# Shaping a nanobody interface with an actinomycete DNA-binding protein

The target is a DNA-binding protein from Actinomycetes: MLPTREQLTEHLTRLVDIRLLDPVEILLDGDDTVDVLRTVVRNRAKTWVARLLDGDEQEATMAIVRLLSTLYPGDGPFQPAADWWATPLGRVVAWRVGHPSADSVSYTVAGAMLGITRQGVHDLVNRGKLARHPDGGVVPTSVRDRLVQLEGQPGVQPEEQSKAQPEGRSKAQLEGRSKHA

The starting binder is a nanobody of 124 residues: EVQLVESGGGLVQPGGSLRLSCAASGFIFLMHWMSWVRQAPGKGLEWVAVIKFDGSYTDYVDSVKGRFTISRDNAKKSLYLQMNSLRAEDTAVYYCARVPFGAYGEARYKFDVRGQGTLVTVSS

This is the structural model for those sequences.
């Protein structure tokens, strides 16, 4: 379910290429300086990956906000297409924080975050394994908690992750609402 | 449930100081730039200050520059406004406000959530 370090590194490098460096190269008519930046980004992406996969909750959250606010700028809520959640970055974001800004996601989006069908999400909600939001949809922290159960906690060795009761960690509290007109 | 709870307002003489606090809950505090806005009696809302999610950038309305300092403590999910050299025209209800995720440029002076406010009265 989670990407490998190599898959995530390649994905982040390609996102920066597509969203920032390719446009700059076009404006500069193929300048060699852009090629230098591509190399720097590829090397630096390994550091971002380490923060995302190995960092504590604050370190990973900081990496996420820097990446998302830089690569997906806007003046409204973060609302990617459902298939974005199946990308290496999308899978890691869901696992580390759930949804970065919404307090409710559709059943389709929750399914994309979990890698299951919309019907599978309905089944989990009905069994109390995912929390329904009062305004409709699914509470993203419950999706993140489900992913932690399936994939293990960040930075915890596999032996410790197999224990029935995680030490000192608790499910995330309520997250902010994503209400925008 | 997203909540922003302000405290620290009160009555102070001109030239005095106050420190406002805001406790945030119900959302990932680190994801958001935060701001202070204020409303003087009979006036509309005025943006006062903004701070980046990591604290590395701040900006202020001209009338408070050099007198007010915005800060945040991400571990405590708290926002602060240190107000020095207060003037009568600073009298207002002060609101803690959350900047929408992903806001850039002028959108950083907008907000999607605010608290109930805390009253600051600057009077002899």
């Amino acid at each position: 379910m989670l990407p490998t370090r190599e898959q995530l590194t390649e994905h982040l490098t390609r996102l920066v290429d597509i969203r920032l460096l390719d446009p700059v190269e076009i404006l500069l008519d193929g300048d060699d300086t852009v090629d230098v930046l591509r190399t720097v980004v590829r090397n630096r992406a390994k550091t971002w990956v380490a923060r995302l996969l190995d960092g504590d909750e604050q370190e990973a959250t900081m990496a996420i906000v820097r990446l998302l606010s830089t690569l997906y700028p806007g003046d409204g809520p973060f609302q990617p297409a459902a298939d974005w959640w199946a990308t290496p970055l999308g899978r890691v974001v869901a696992w580390r924080v759930g949804h970065p800004s919404a307090d409710s996601v559709s059943y389709t989006v929750a399914g994309a975050m979990l890698g299951i069908t919309r019907q599978g999400v309905h089944d989990l909600v009905n069994r109390g394994k995912l929390a329904r939001h009062p305004d409709g949809g699914v509470v993203p922290t419950s999706v993140r908690d489900r992913l932690v159960q399936l994939e293990g906690q960040p930075g915890v060795q596999p032996e410790e992750q197999s224990k029935a009761q995680p030490e000192g960690r608790s499910k995330a509290q309520l997250e902010g609402r994503s209400k925008h007109a | 449930e997203v909540q922003l709870v302000e405290s620290g307002g009160g009555l102070v003489q001109p030239g005095g100081s106050l420190r406002l606090s805001c406790a945030a809950s119900g959302f990932i505090f680190l994801m958001h730039w935060m701001s202070w806005v204020r409303q003087a009696p009979g006036k509309g809302l005025e943006w006062v200050a903004v701070i980046k999610f990591d604290g590395s950038y701040t900006d202020y309305v001209d009338s408070v520059k050099g007198r007010f300092t915005i800060s945040r403590d991400n571990a405590k999910k708290s926002l602060y406004l240190q107000m020095n050299s207060l003037r009568a025209e600073d009298t207002a209800v002060y609101y803690c406000a959350r900047v929408p995720f992903g806001a850039y440029g002028e959108a950083r002076y907008k907000f999607d959530v605010r608290g109930q406010g805390t009253l600051v009265t600057v009077s002899s």

The site combines a helical face with neighboring loops. The binder's CDR1 and CDR2 lie against the helices, around target M62, V65 and V97. Its CDR3 reaches target L68 and F78 and follows the loop from P73 to G76. Numbering is sequential along each chain and follows no antibody convention.

All structures, and the effect of every replacement, are inferred from computation rather than measured. Each candidate is made from, and compared with, the best design so far, called the reference.

## CDR3 and the target's P73–G76 loop

The first candidate carries A103N. Binder A103 forms a backbone-to-backbone hydrogen bond with target G74. Relative to the reference, A103N makes the predicted interaction weaker. The asparagine gives up that bond, rests against target D75 and G76, and bonds to the G76 backbone. Contacts also appear elsewhere, including a salt bridge from binder R98 to target D103, but they apparently do not repay the altered fit of the loop.

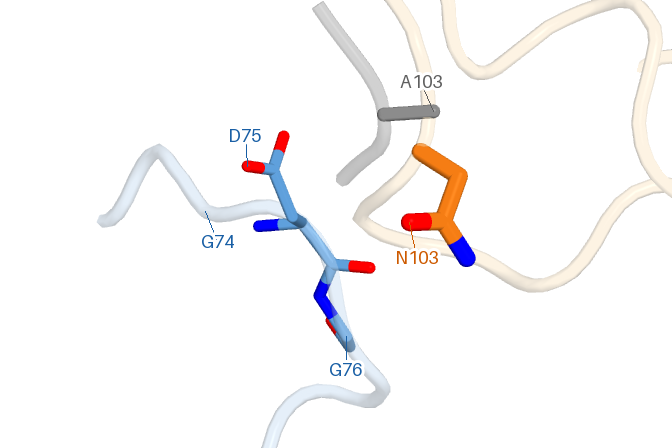
A103N beside target G74, D75 and G76, with the old side chain gray, the new one orange and target residues blue. Dashes in these pictures mark polar contacts in a single prediction; the text goes by what most predictions agree on, which may be fewer bonds.

The next candidate combines F53I and F101Y. Binder F53 lies against target M62, V65 and R66, and F101 against target L68, F78 and S101. Together, the replacements sharply decrease predicted affinity. No reliable bound arrangement emerges, so the cost of removing one ring cannot be separated from that of adding a hydroxyl to the other.

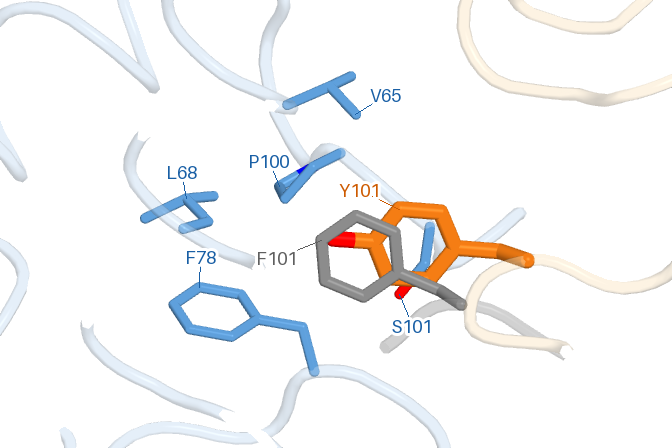
F101Y with target V65, L68, F78, P100 and S101.

D112Y replaces an aspartate at the base of CDR3 that has no lasting contact with the target. The result is predicted to be a much worse binder, and its placement is uncertain. Direct contacts cannot explain this; the aspartate may help hold CDR3 in shape.

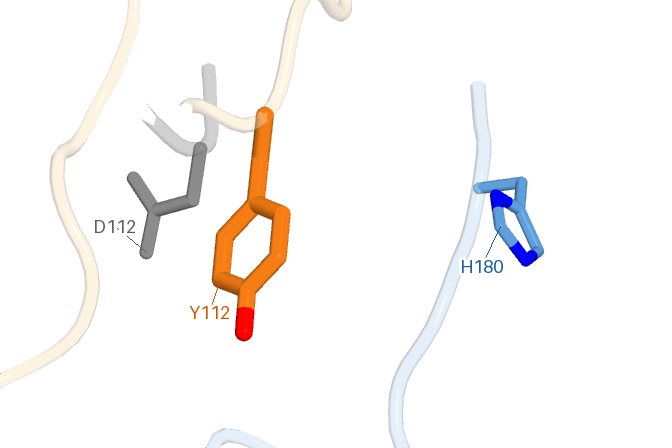
D112Y with target H180.

G102L and D112K come together. Binder G102 bonds through its backbone to that of target G74, while D112 has no regular partner on the target. This variant's modelled grip is far looser than before. It finds no dependable position on the target. Leucine could crowd the loop, or losing the aspartate could again be enough.

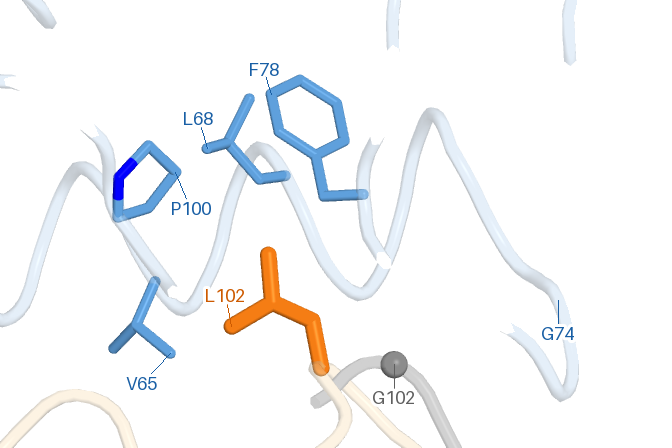
G102L with target V65, L68, G74, F78 and P100.

Y104R and A107S alter two CDR3 residues that rest on target P73 and D75, respectively. Relative to the reference, still the starting design, the pair strengthens the predicted interaction, and both are carried forward. R104 keeps the P73 contact, touches target T70 and bonds to its backbone, while S107 bonds to D75. Hydrogen-bond donors plausibly suit this oxygen-rich edge, though neither replacement can be credited alone.

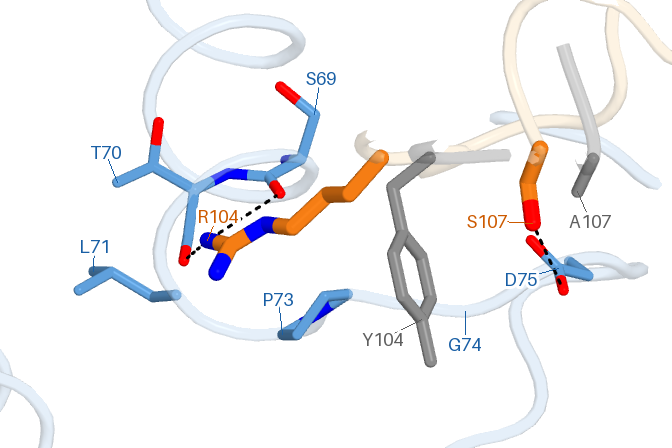
Y104R and A107S with target T70, P73, G74 and D75.

V99G and A103G remove two CDR3 side chains. V99 makes no persistent target contact, and A103 has its backbone bond to target G74. The replacements increase the binder's computed affinity, and both join the reference. G103 only grazes target S69 and G74. Binder G102 loses its bond to G74, and F53 leaves target M62 and R66. In exchange, binder I28 gains contact with target V97, F101 reaches target P100, and R98 forms a salt bridge with target D103. Glycine permits backbone angles that other residues resist, so the pair may let the binder settle differently.

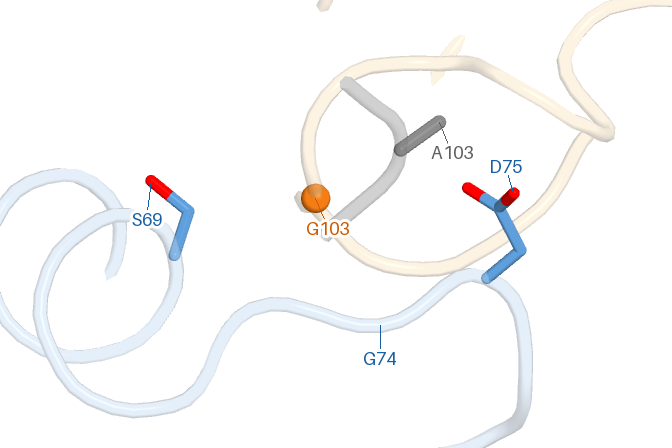
A103G with target S69, G74 and D75.

## The helical face and its borders

I28Y and F53W enlarge two binder side chains. I28 sits on target V97 and P100, and F53 on target V65. The prediction is a worse binder. Y28 touches target T61 and V97 and bonds to the V97 backbone, but leaves P100; W53 spreads across target M62, V65 and R66. Binder E106 also stops packing against target D75. The larger rings may shift the binder, with their separate effects unresolved.

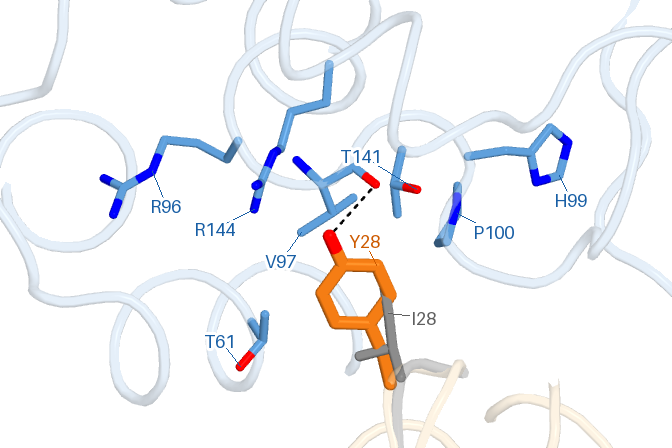
I28Y with target T61, V97, H99 and P100.

R104I and E106K change the charges along CDR3. R104 lies against target P73, while E106 touches target D75 and bonds to it through the backbone, despite their like charges. The variant's predicted grip is about as tight as before, and the reference stays. I104 merely brushes target G74 and D75, K106 brushes D75, and binder S107 loses its backbone bond to D75. Relief of repulsion may offset the lost contacts.

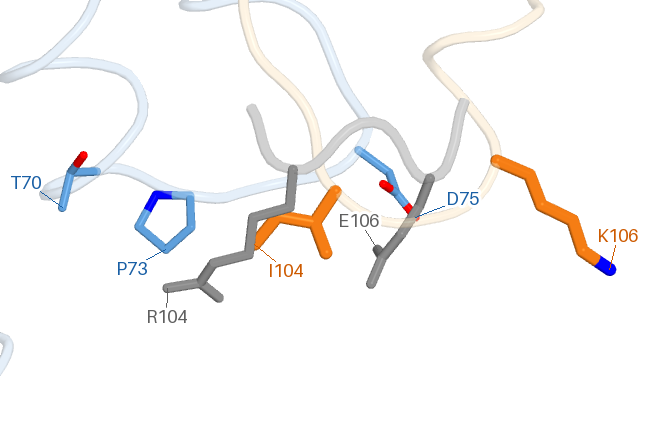
R104I and E106K with target T70, P73 and D75.

F53Y adds a hydroxyl to the CDR2 ring that rests on target V65. Relative to the reference, it makes the modelled interaction neither clearly stronger nor weaker, and it is not kept. Tyrosine preserves the V65 contact, suggesting that the hydroxyl has room but little to do.

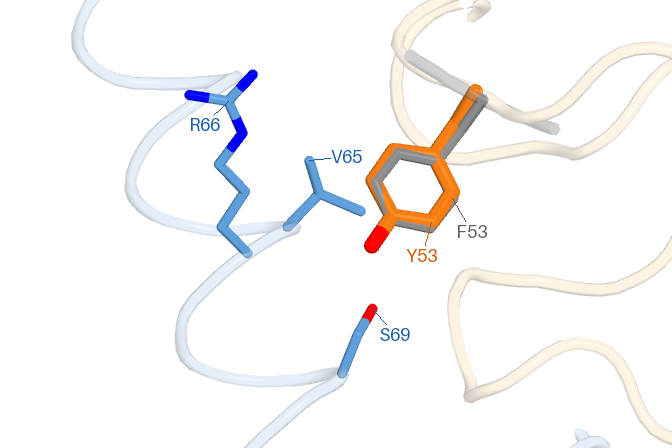
F53Y with target V65, R66 and S69.

W33Y shrinks a CDR1 aromatic residue that has no sustained target contact. The replacement leaves predicted affinity essentially unaltered and is not adopted. Y33 likewise finds no partner. Binder E106 loses its contacts with target D75, so the loss of a hydrogen bond may be balanced by the loss of a repulsion.

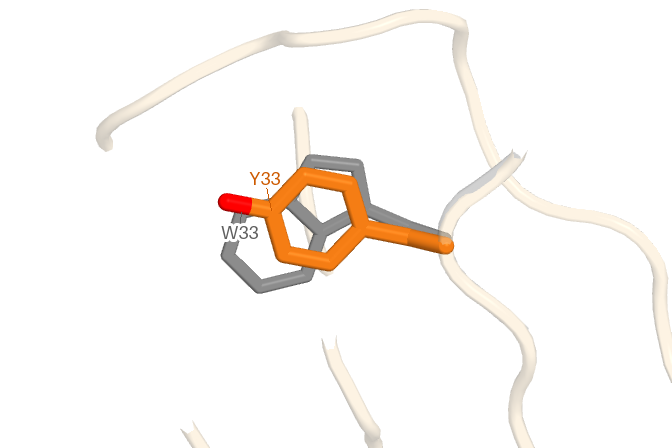
W33Y, with no target residue near enough to be drawn.

I28F puts a ring in place of the branched side chain touching target V97 and P100. This is expected to be a much worse binder. F28 retains V97 but loses P100, as tyrosine does. The compact shape of isoleucine probably fits across these two residues better than a flat ring.

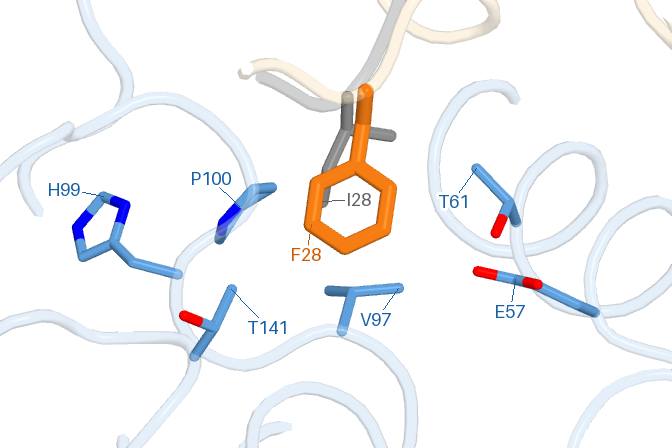
I28F with target T61, V97, H99 and P100.

L30F is paired with F53Y. Binder L30 contacts target T61 and M62, and F53 contacts target V65. The variant's computed grip is much looser than before. Both new residues keep the same partners, so the contacts offer no explanation. Because F53Y alone is about neutral on this reference, L30F is the likely cause, perhaps through excess bulk against the helix.

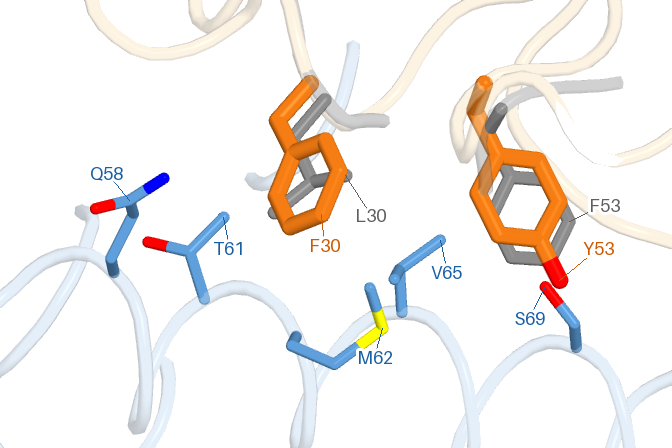
L30F and F53Y with target Q58, T61, M62 and V65.

## The CDR loops and the surface around target L68 and P100

F27S replaces a CDR1 ring that only skims target D103. Relative to the reference, it makes the predicted interaction far weaker. S27 lightly meets target E57, V97 and T141, while binder I28, L30 and M31 lose contact with target V97, M62 and I64, respectively. F27 therefore seems to support the loop that presents its neighbors. A residue can matter greatly while hardly touching the target.

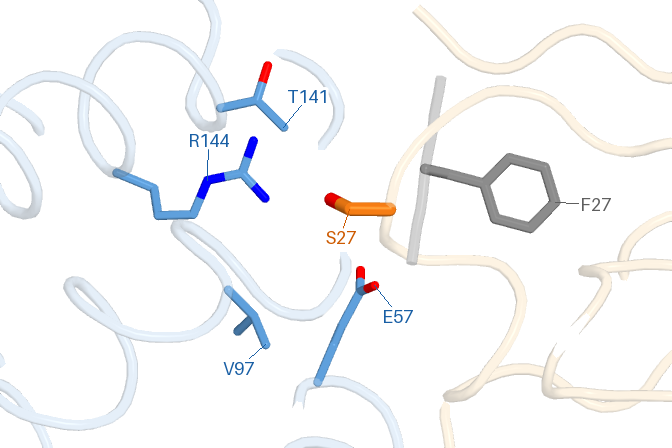
F27S with target E57, V97, T141 and R144, the old binder superimposed on the new pose.

F101V shortens the CDR3 side chain that spans target L68, F78, P100 and S101. The replacement greatly decreases predicted affinity. Valine keeps P100 and S101 but misses L68 and F78, and binder M31 loses target I64 and V97. New contacts from binder L30 and S107 do not compensate. The ring's reach into this hydrophobic patch probably anchors the surrounding interface.

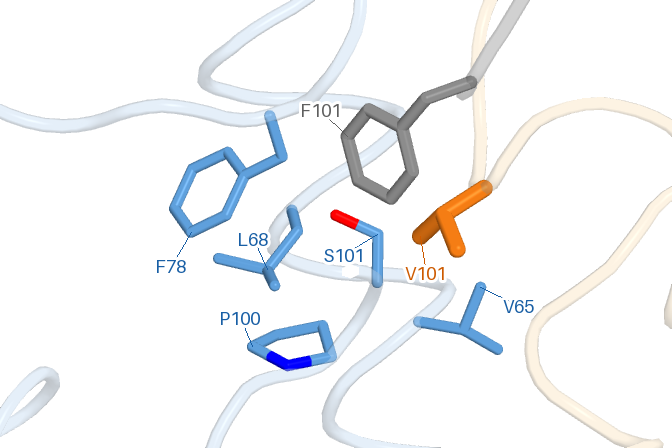
F101V with target L68, F78, P100 and S101.

G103I and S107D come next. Binder G103 grazes target S69 and G74, while S107 touches target D75 and bonds to it through the backbone. The candidate is predicted to bind less well. I103 gains packing and a backbone bond with S69, but D107 brings a negative charge close to D75, and the backbone bonds to D75 from binder positions 106 and 107 disappear. Repulsion is a plausible cause, although lost glycine flexibility may contribute.

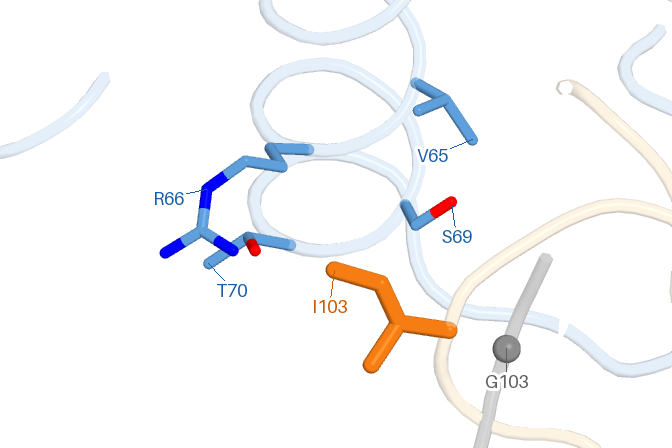
G103I with target V65, R66, S69 and T70, the old binder superimposed on the new pose.

H32F changes a CDR1 histidine that scarcely reaches target S101. The variant's predicted grip is tighter than before, and it becomes the reference. F32 now packs against S101. A somewhat larger, less polar ring probably fills this space better and is cheaper to withdraw from water.

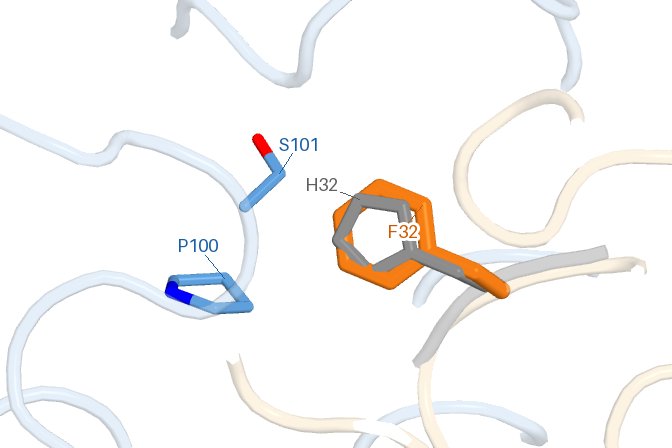
H32F with target P100 and S101.

L30Q and D54L change polarity in opposite directions. Binder L30 lies on target T61 and M62; D54 touches M62 and forms a salt bridge with target R66. Relative to the reference, the pair makes the computed interaction much weaker. Q30 keeps the same partners, while L54 rests on target V65 and R66 without the bridge. Binder M31 loses target T61 and V97, and G103 loses a backbone bond to target S69. The missing charge pair, a polar amide against methionine, or both could be responsible.

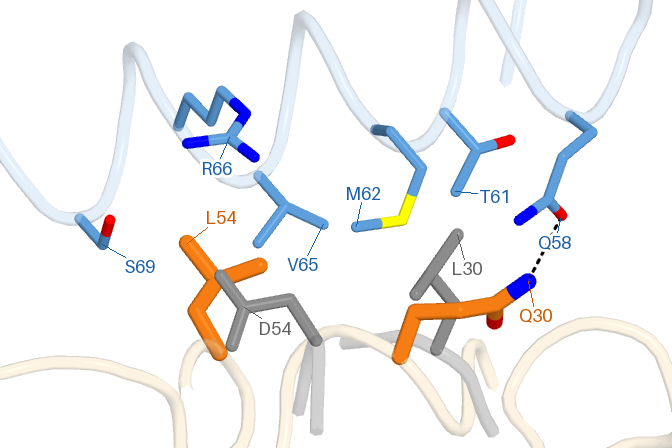
L30Q and D54L with target T61, M62, V65 and R66.

F101L puts leucine in place of the ring contacting target L68, F78, P100 and S101. The prediction is a much poorer binder. Like valine, leucine loses L68 and F78. The salt bridge from binder R98 also disappears, along with the I28 contact to target P100 and the G103 bond to target S69. Hydrophobicity alone appears insufficient without the length and flat face of phenylalanine.

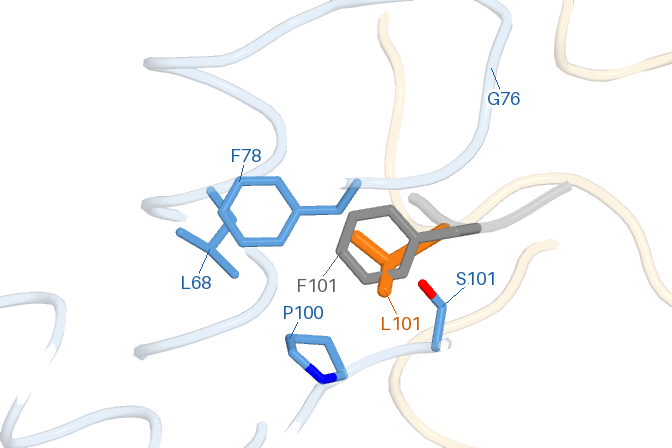
F101L with target L68, F78, P100 and S101.

## The whole interface

The best design overall carries H32F, V99G, A103G, Y104R and A107S: EVQLVESGGGLVQPGGSLRLSCAASGFIFLMFWMSWVRQAPGKGLEWVAVIKFDGSYTDYVDSVKGRFTISRDNAKKSLYLQMNSLRAEDTAVYYCARGPFGGRGESRYKFDVRGQGTLVTVSS

It is predicted to bind far better than the starting nanobody, and its interface is modelled with confidence.

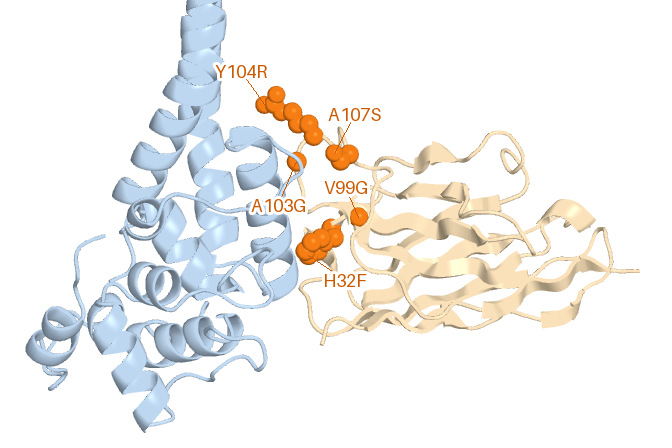
The final complex, with the target pale blue, the binder pale orange and side chains that differ from the start as orange spheres.

The predictions favor a hydrophobic center with closely matched shapes. Binder F101 spans target L68, F78, P100 and S101, and F32 adds a nonpolar ring against S101. The nonaromatic binder residues I28, L30 and M31 cover the surface around target T61, M62, I64 and V97. At binder position 53, phenylalanine and tyrosine serve about equally against target V65.

Around this center, the predictions favor complementary polar groups. Binder D54 pairs with target R66, and binder R98 with target D103. Binder R104 and S107, introduced together, offer hydrogen bonds to the target's T70 backbone and D75, and the glycines at binder positions 99 and 103 are likewise favored as a pair.

The predictions argue against aromatic rings at binder positions 28 and probably 30, and against smaller aliphatic residues at 101. They also disfavor asparagine at 103 and, less certainly, an acid at 107 or loss of the acid at 54. Binder F27 and D112 are best retained: they make little or no contact with the target, but may support the loops that do.